Mutational analysis of a nanobody designed against ribosomal protein S6

The target was ribosomal protein S6 from Prymnesiophyceae, possibly a single domain of it.

Target sequence: MERDLELYEILYLVDPNFSEKELDAKINFYRDFLTQLGSQVMLQNRGKRNLSYSIKGFENATYIQMLYVGNQKLVKNLNLALGRDNTILRHLTTKIRNPPQNIY

Starting nanobody, numbered sequentially along the chain: QVQLQESGGGLVQAGDSLRLSCTTSGSIFILLRSGWFRQAPGEEREFGASISFGGSIKYADSVKGRFTISRDNAKNTVYLQMNSLKAEDTAVYYCAALVVVFDPTVRLQEYWGQGTQVTVSS

The predicted pose of the binder on its target:
């Protein structure tokens, strides 16, 4: 049980030429990467979008959004895995801060 | 939609123990923190205990040492072990959760259960 868990958002751009089956396999790989380490994950496929400039020769990409709970180690390891994956065009992680609530 | 379901309440004698359970279920969500509040007749609802997904725990002074909160992250279930119960612990106990949802954007929401009655007789 990790004491310093925080909420993170990661946006990653996938090769737009993947079939639906290939895309699902990619999405599940990174979801499982997180859940197998005890994380909670929410995911949305935002669909294909045109890029404002070419990335790795692509003019568009499939935009995947995940929210997950993790510590700094999990964030680092996920980012390393995405960075090594040639089918991931870009990724960006943002920490989501929680405002005070009645349940604190 | 997200739903919270309490169980485990009942009638007991002073000195007895009870264990309350609360399971969070529904659409896709992230459970950040769960807690227990209680409300005695004619009184305002008061905080009892809370626990985060990562295990950070807080207790009200009135229950510290007698109540233990825990959770099973795989089941999205939070437990309240209540030992050495006293008549003044008689109340409706409400489970509450702080949850992240997509609806239609990322939002933090508080959800509440309907409550479970705990009655401690002398």
């Amino acid at each position: 049980m990790e004491r310093d868990l925080e909420l993170y958002e990661i946006l990653y751009l996938v090769d737009p030429n993947f079939s639906e089956k290939e895309l699902d396999a990619k999405i599940n790989f990174y979801r499982d990467f997180l859940t197998q380490l005890g994380s909670q994950v929410m995911l949305q496929n935002r669909g294909k979008r045109n890029l404002s400039y070419s990335i790795k020769g692509f003019e568009n990409a499939t935009y995947i959004q995940m929210l997950y709970v993790g510590n700094q180690k999990l964030v680092k390891n996920l980012n390393l895995a995405l960075g090594r994956d040639n089918t991931i065009l870009r990724h960006l992680t943002t920490k989501i801060r929680n405002p005070p609530q009645n349940i604190y | 939609q997200v739903q919270l379901q309490e169980s485990g309440g009942g009638l007991v004698q002073a000195g007895d123990s009870l264990r309350l359970s609360c399971t969070t279920s529904g659409s896709i969500f992230i459970l950040l923190r769960s807690g227990w509040f209680r409300q005695a007749p004619g009184e305002e609802r008061e905080f009892g205990a809370s626990i985060s997904f990562g295990g950070s725990i807080k207790y009200a002074d009135s229950v510290k040492g007698r109540f233990t909160i825990s959770r099973d992250n795989a089941k999205n279930t939070v437990y309240l072990q209540m030992n050495s119960l006293k008549a003044e612990d008689t109340a409706v106990y409400y489970c509450a959760a702080l949850v992240v949802v997509f609806d239609p954007t990322v939002r933090l929401q508080e959800y509440w259960g309907q409550g479970t009655q705990v009655t401690v007789s002398s």

All structures and effects on binding were predicted computationally rather than measured.

Trial 1. Gly55Tyr and Leu108Asp together ranked worse than the starting design, which remained the baseline. In the nanobody, Gly55 of CDR2 had only grazed target Met1, while Leu108 of CDR3 had packed against target Asn98 and Pro99. The variant could not be placed reliably on the target. A carboxylate is a poor partner for a proline ring, but the added bulk at position 55 could equally have been responsible.

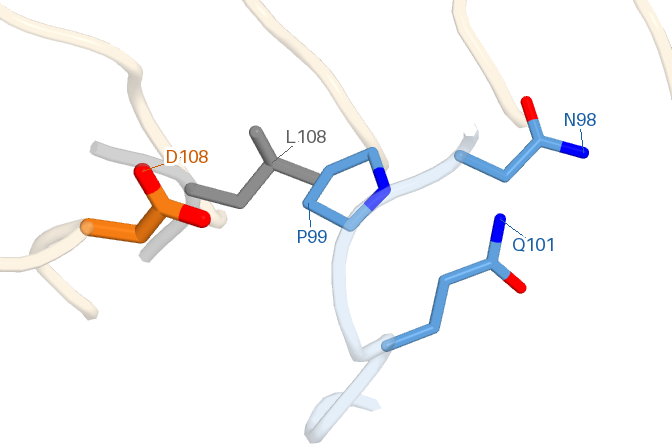
Leu108Asp beside target Asn98, Pro99 and Gln101, with the old side chain in gray, the new one in orange and target residues in blue. In every panel, a dashed line is a polar contact in that particular model; a bond that most other predictions lack is treated as absent in the text.

Trial 2. Phe102Ala was predicted to impair binding and was discarded. This CDR3 phenylalanine had lain across Met42, Gln44, Gln65 and Leu67 on the target's strands, and without it no dependable binding mode emerged. A methyl group presumably covered too little of this partly hydrophobic surface.

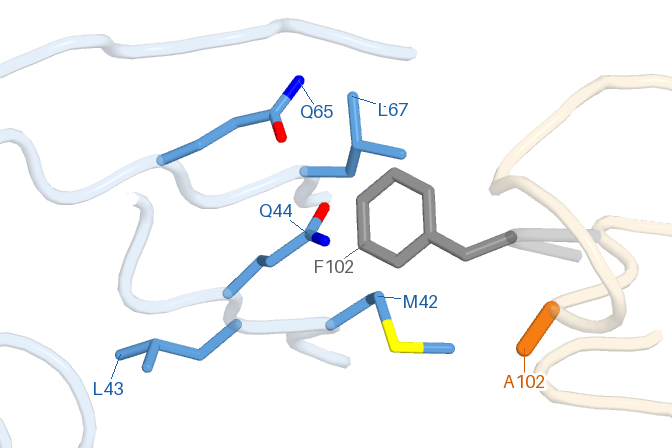
Phe102Ala with target Met42, Leu43, Gln44, Gln65 and Leu67.

Trial 3. The combination of Gly35Pro, Gly54Gln and Ala96Ser ranked below the baseline. Nanobody Ala96 had packed on Ile103 in the target's C-terminal tail, with Gly35 close by, while Gly54 had skimmed the target's N-terminus. The variant's position on the target was uncertain. Proline may have distorted the nanobody backbone, or serine may have suited the isoleucine poorly, but the effects could not be separated.

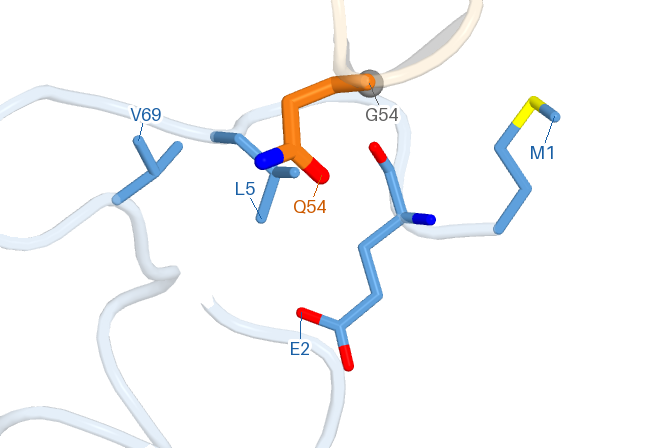
Gly54Gln, superimposed on the baseline pose, with target Met1, Glu2, Leu5 and Val69.

Trial 4. With Phe29Val and Arg33Thr, both in CDR1, the modelled interaction became weaker, and neither was kept. Phe29 had made only marginal contact with target Gln40 and Met42. Arg33 had packed on target Ile103 and Tyr104 and hydrogen-bonded to the Tyr104 backbone. No trustworthy complex was obtained to show which mutation mattered.

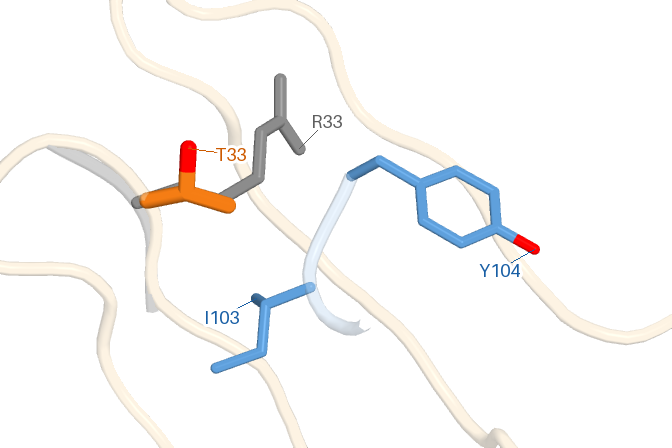
Arg33Thr, superimposed on the baseline pose, with target Ile103 and Tyr104.

Trial 5. Arg33Lys paired with Leu98Met also ranked worse, leaving the baseline unchanged. Both original residues had touched the target's tail, CDR3 Leu98 doing so at Gln101. The variant had no well-defined pose, so retaining a positive charge at position 33 was not enough in this pairing.

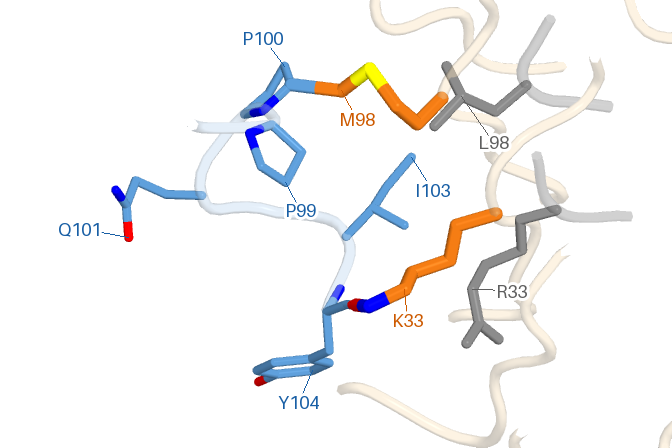
Arg33Lys and Leu98Met with target Pro99, Pro100, Gln101, Ile103 and Tyr104.

Trial 6. Leu98Ile and Val101Thr, both in CDR3, were predicted to improve binding greatly and formed the new baseline. Ile98 kept the contact with target Gln101 and also reached Ile103, whereas Thr101 stayed peripheral. Elsewhere, nanobody Phe102 gained target Leu43, and nanobody Arg107 formed a salt bridge with target Glu9 and packed on Leu67, which nanobody Val106 released. Both new residues are β-branched, and the pair may have reseated the loop as a whole.

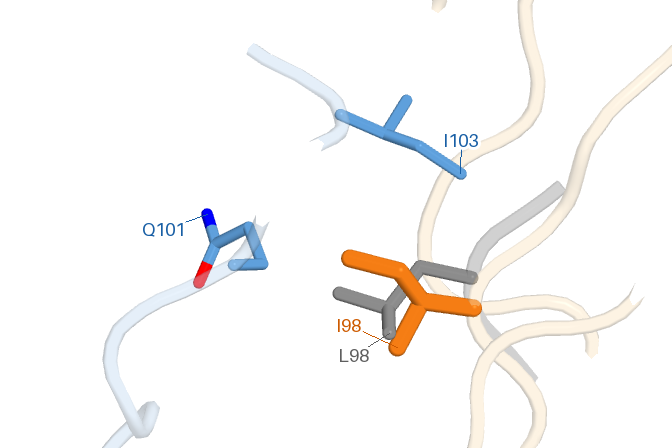
Leu98Ile with target Gln101 and Ile103.

Trial 7. The modelled interface improved with Gly54Arg and Leu108Tyr, and both were carried forward. Where glycine had offered almost nothing, Arg54 formed a salt bridge with target Glu6 and hydrogen bonds to Asn98 and the Leu5 backbone. Tyr108 exchanged leucine's contact with target Asn98 for packing on Pro99 and Pro100 and a hydrogen bond to the Arg97 backbone. Arginine complements the acidic N-terminus and aromatic rings pack well on proline, so either could have outweighed the packing lost elsewhere.

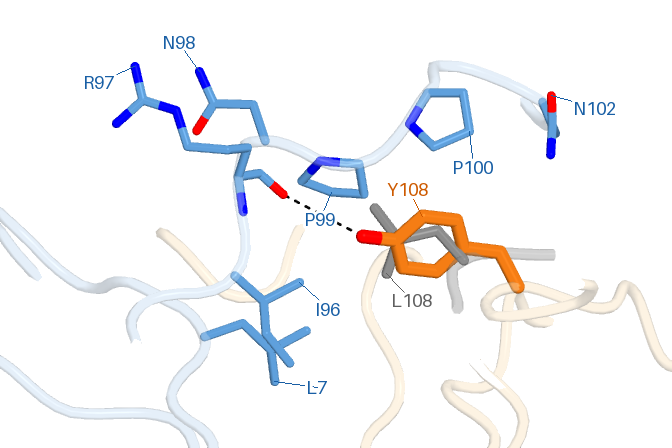
Leu108Tyr with target Leu7, Ile96, Arg97, Asn98, Pro99, Pro100 and Asn102.

Trial 8. Phe102Met with Glu110Lys was predicted to be tolerated, but it ranked about level with the baseline and was not adopted. Methionine preserved all of phenylalanine's partners on the target's strands. In CDR3, Lys110 hydrogen-bonded to the backbone of target Ile103, whereas Glu110 had by then had no stable contact. Unless the mutations offset each other, position 102 needed nonpolar bulk more than aromaticity.

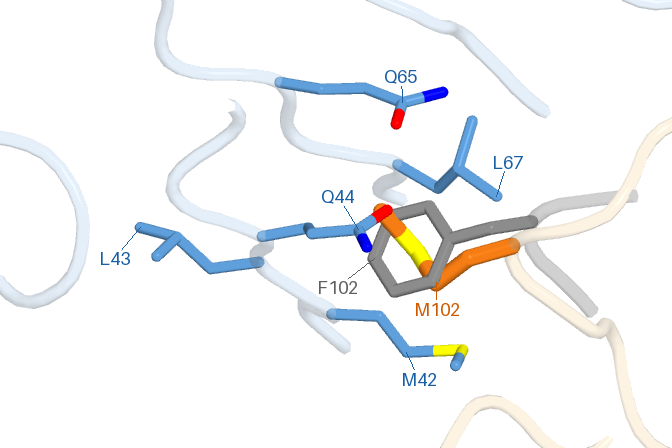
Phe102Met with target Met42, Leu43, Gln44, Gln65 and Leu67.

Trial 9. Arg33Ala was predicted to be advantageous and entered the baseline. Arginine had packed on target Ile103 and Tyr104, whereas alanine lay against Gln101 and Asn102. Nanobody Ser52 gained a hydrogen bond to target Gln101 and nanobody Leu32 reached Pro100, although Tyr108 lost its hydrogen bond. The small side chain probably let the tail settle differently. The threonine and lysine tried here earlier were larger, but they also came with other mutations and on a different baseline.

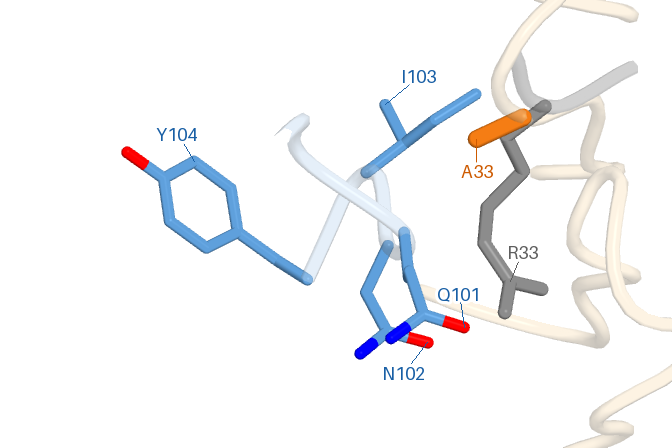
Arg33Ala with target Gln101, Asn102, Ile103 and Tyr104.

Trial 10. Gly35Phe and Arg107His ranked far worse and were rejected. Phe35 packed on target Ile103 and Tyr104, which glycine had scarcely reached, but nanobody Ala33 and Ala96 lost their contacts with Asn102 and Ile103, respectively. His107 did not maintain arginine's packing on target Leu67. The phenyl ring may have occupied space that the tail needed, though the loss in CDR3 could also have contributed.

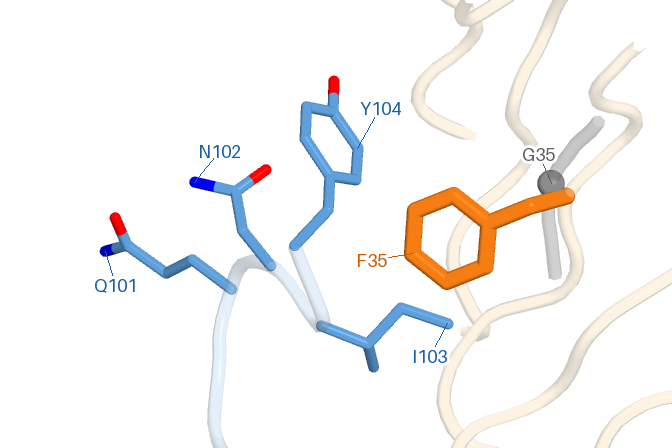
Gly35Phe with target Gln101, Asn102, Ile103 and Tyr104.

Trial 11. Ile28Asp, Leu31Ile and Val106Ile strengthened the modelled interaction, and all three joined the baseline. In CDR1, Asp28 still packed on target Met42 and added a salt bridge to Arg31 on a target helix. Nanobody Ile31 retained the backbone hydrogen bond to target Gln40, and CDR3 position 106 made no lasting contact with either side chain. The charge pair was the most visible change, but its contribution was not isolated.

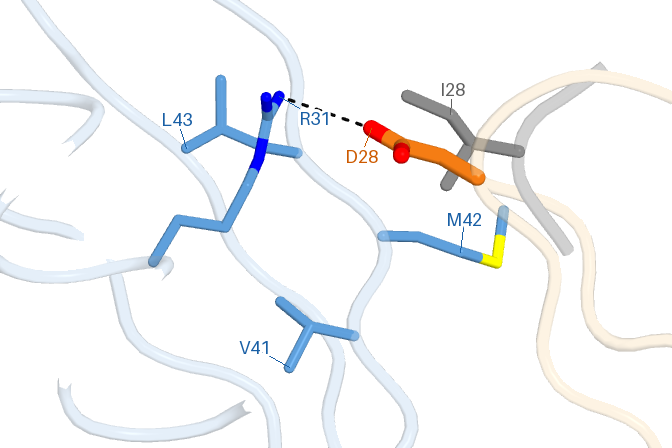
Ile28Asp with target Arg31, Val41, Met42 and Leu43.

Trial 12. The modelled interface deteriorated sharply with Ile31Thr and Val100Asn, which were dropped. Thr31 kept the backbone hydrogen bond to target Gln40. CDR3 Val100 had packed on target Leu7 and Met42, but asparagine retained only Met42, and nanobody Phe53 lost its contact with Leu5. Placing a polar amide against a hydrophobic patch was the likelier cause, although an effect of threonine could not be excluded.

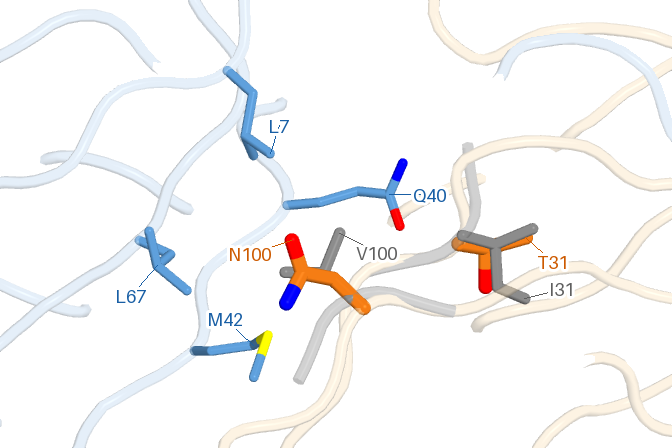
Val100Asn and Ile31Thr with target Leu7, Gln40, Met42 and Leu67.

Trial 13. Phe29Tyr, Ser50Phe and Lys58Val were together predicted to impair binding, so the baseline stood. Tyr29 remained as peripheral as phenylalanine. In CDR2, Phe50 and Val58 turned glancing contacts into packing on target Tyr104, with Phe50 also covering Ile103. However, the contacts of nanobody Leu32, Ala33 and Ser52 with target Pro100, Asn102 and Gln101 were lost, suggesting that extra hydrophobic packing at the tail's tip shifted the preceding residues.

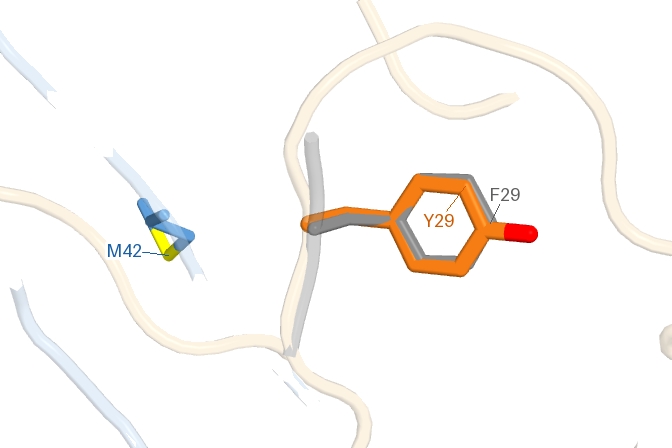
Phe29Tyr with target Met42.

Trial 14. Ile30Thr alone weakened the modelled interaction and was not retained. The CDR1 isoleucine had nestled among target Leu7, Gln40, Val41, Met42, Leu67 and Tyr68. Threonine hydrogen-bonded to the backbones of Gln40 and Leu67 but packed only on Gln40 and Met42. The new hydrogen bonds apparently did not repay the loss of nonpolar burial.

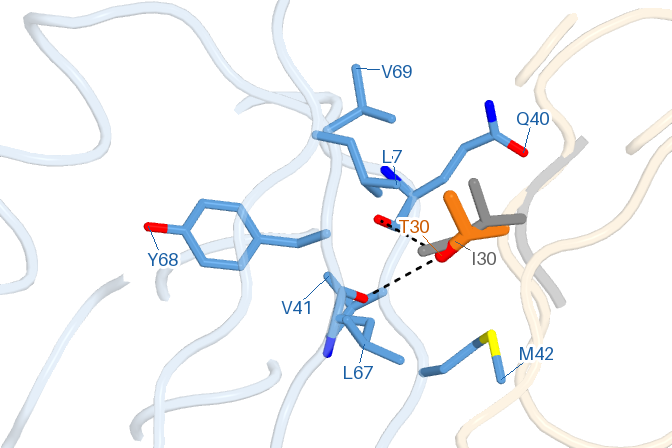
Ile30Thr with target Leu7, Gln40, Val41, Met42, Leu67, Tyr68 and Val69.

Trial 15. A variant carrying Thr101Phe and Arg107Phe ranked worse and was set aside. Both original CDR3 residues had only brushed the target around Leu67. Phe101 merely grazed target Met42, and Phe107 found no consistent partner, so neither ring was usefully buried. Contacts elsewhere were both gained and lost and did not clearly explain the decline.

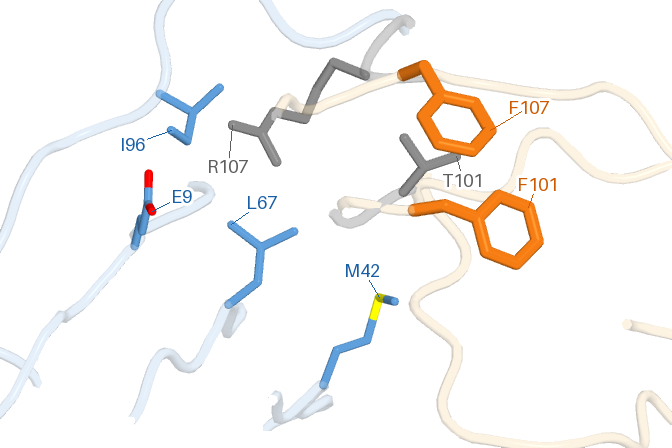
Thr101Phe and Arg107Phe with target Glu9, Met42, Leu67 and Ile96.

Trial 16. Phe29Tyr, Gly35Ser and Phe102Gln were predicted to be severely damaging in combination, and none was kept. Tyr29 again contributed little. Ser35 packed on target Tyr104, while nanobody Phe37 lost Ile103. Gln102 hydrogen-bonded to target Gln65 but gave up Leu43 and Leu67. This agreed with the need for nonpolar bulk inferred from alanine and methionine at position 102, though disturbance of the tail may have shared the blame.

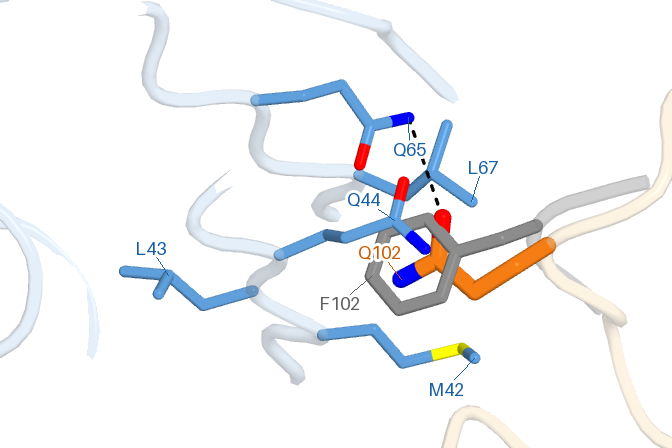
Phe102Gln with target Met42, Leu43, Gln44, Gln65 and Leu67.

Trial 17. Asp28Ser left predicted binding essentially unchanged, and the baseline kept aspartate. Serine lost the salt bridge to target Arg31 and only skimmed Val41, Met42 and Leu43. The bridge therefore seemed dispensable, and the gain in trial 11 may have come from removing Ile28 or from the accompanying mutations.

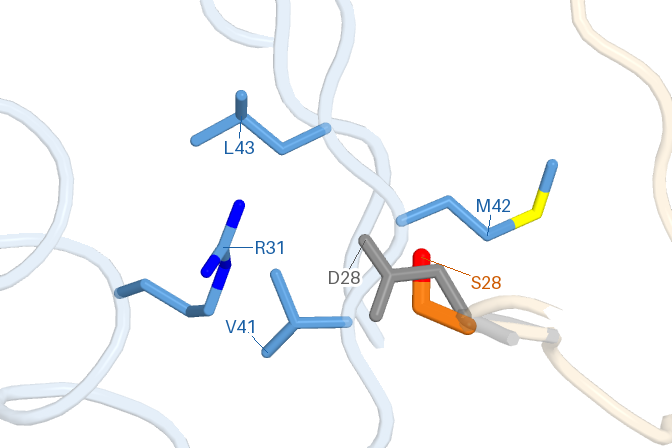
Asp28Ser with target Arg31, Val41, Met42 and Leu43.

Trial 18. Tyr108Arg ranked worse, so tyrosine was retained. Arginine still packed on target Pro100 and added a hydrogen bond to the Asn102 backbone, but nanobody Ala33, Arg54 and Ile98 each lost packing on the tail. Together with the aspartate variant of trial 1, this suggested that the proline-rich segment preferred an uncharged, largely nonpolar partner.

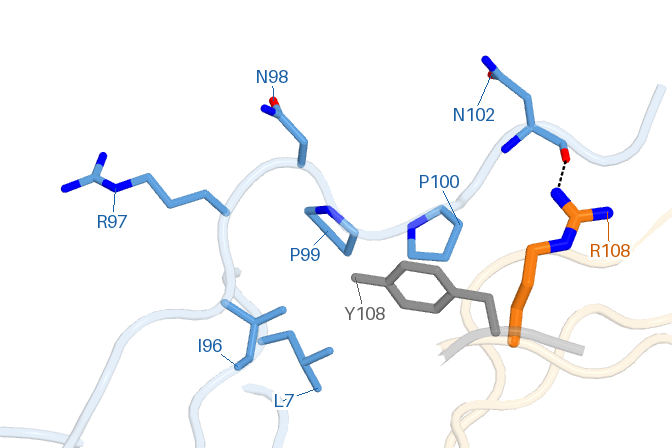
Tyr108Arg with target Leu7, Ile96, Arg97, Asn98, Pro99, Pro100 and Asn102.

Trial 19. Ser34Pro and Phe53Trp made the modelled interaction much weaker and were rejected. In CDR2, Trp53 kept phenylalanine's contacts with target Leu5, Glu6, Val69 and Pro99, added Leu7 and Gln101, and formed a backbone hydrogen bond with the latter. Position 34 remained marginal near target Ile103, but nanobody Asp28 and Leu32 lost packing and Ser52 lost its hydrogen bond. Proline may have distorted CDR1, or the indole may have crowded the tail.

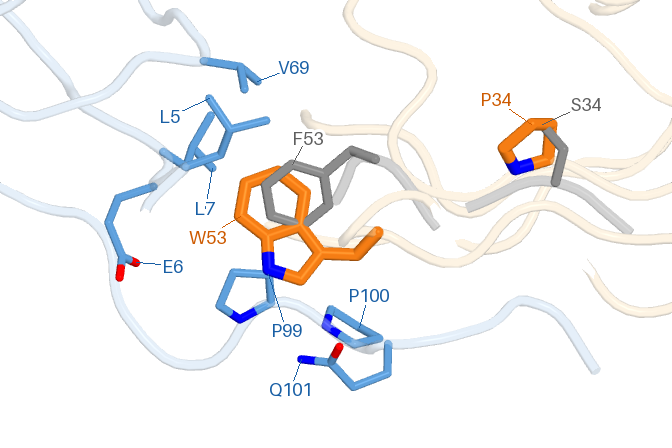
Phe53Trp and Ser34Pro with target Leu5, Glu6, Leu7, Val69, Pro99, Pro100 and Gln101.

The best design overall was the baseline established in trial 11, which ranked far above the start and had a confidently predicted interface. It carried Ile28Asp, Leu31Ile, Arg33Ala, Gly54Arg, Leu98Ile, Val101Thr, Val106Ile and Leu108Tyr.

Final sequence: QVQLQESGGGLVQAGDSLRLSCTTSGSDFIILASGWFRQAPGEEREFGASISFRGSIKYADSVKGRFTISRDNAKNTVYLQMNSLKAEDTAVYYCAAIVVTFDPTIRYQEYWGQGTQVTVSS

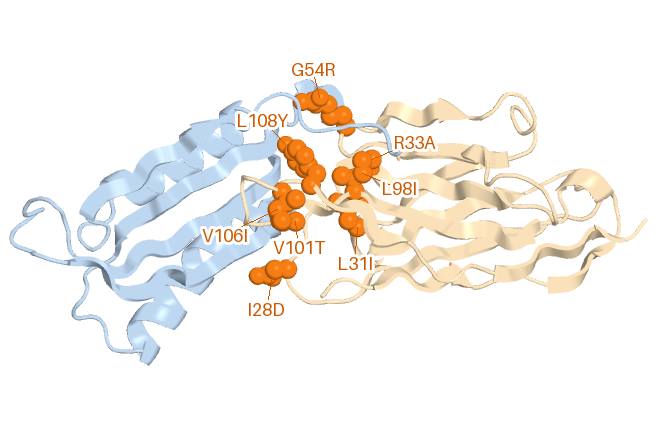
The final complex, with the target in pale blue, the nanobody in pale orange and side chains that differ from the start as orange spheres.

The predictions favored hydrophobic coverage of the target's strands around Leu7, Met42 and Leu67, supplied by nanobody Ile30, Val100 and a large nonpolar residue at position 102. At the target's N-terminus, they favored Phe53 against Leu5 and Val69, with Arg54 facing Glu6. The target's tail, from Pro99 to Tyr104, was best accommodated by small nanobody residues at positions 33, 35 and 50, flanked by Phe37, Ile98 and Tyr108 for packing and Ser52 for hydrogen bonding. Position 28 accepted aspartate or serine alike.

The evidence was most direct at nanobody positions 28, 30, 33, 102 and 108, which were mutated singly. Overall, the predictions argued against polar residues on the hydrophobic patch, charge at position 108, and prolines or extra bulk where the tail rests, even when the substitution added a hydrogen bond or new packing of its own.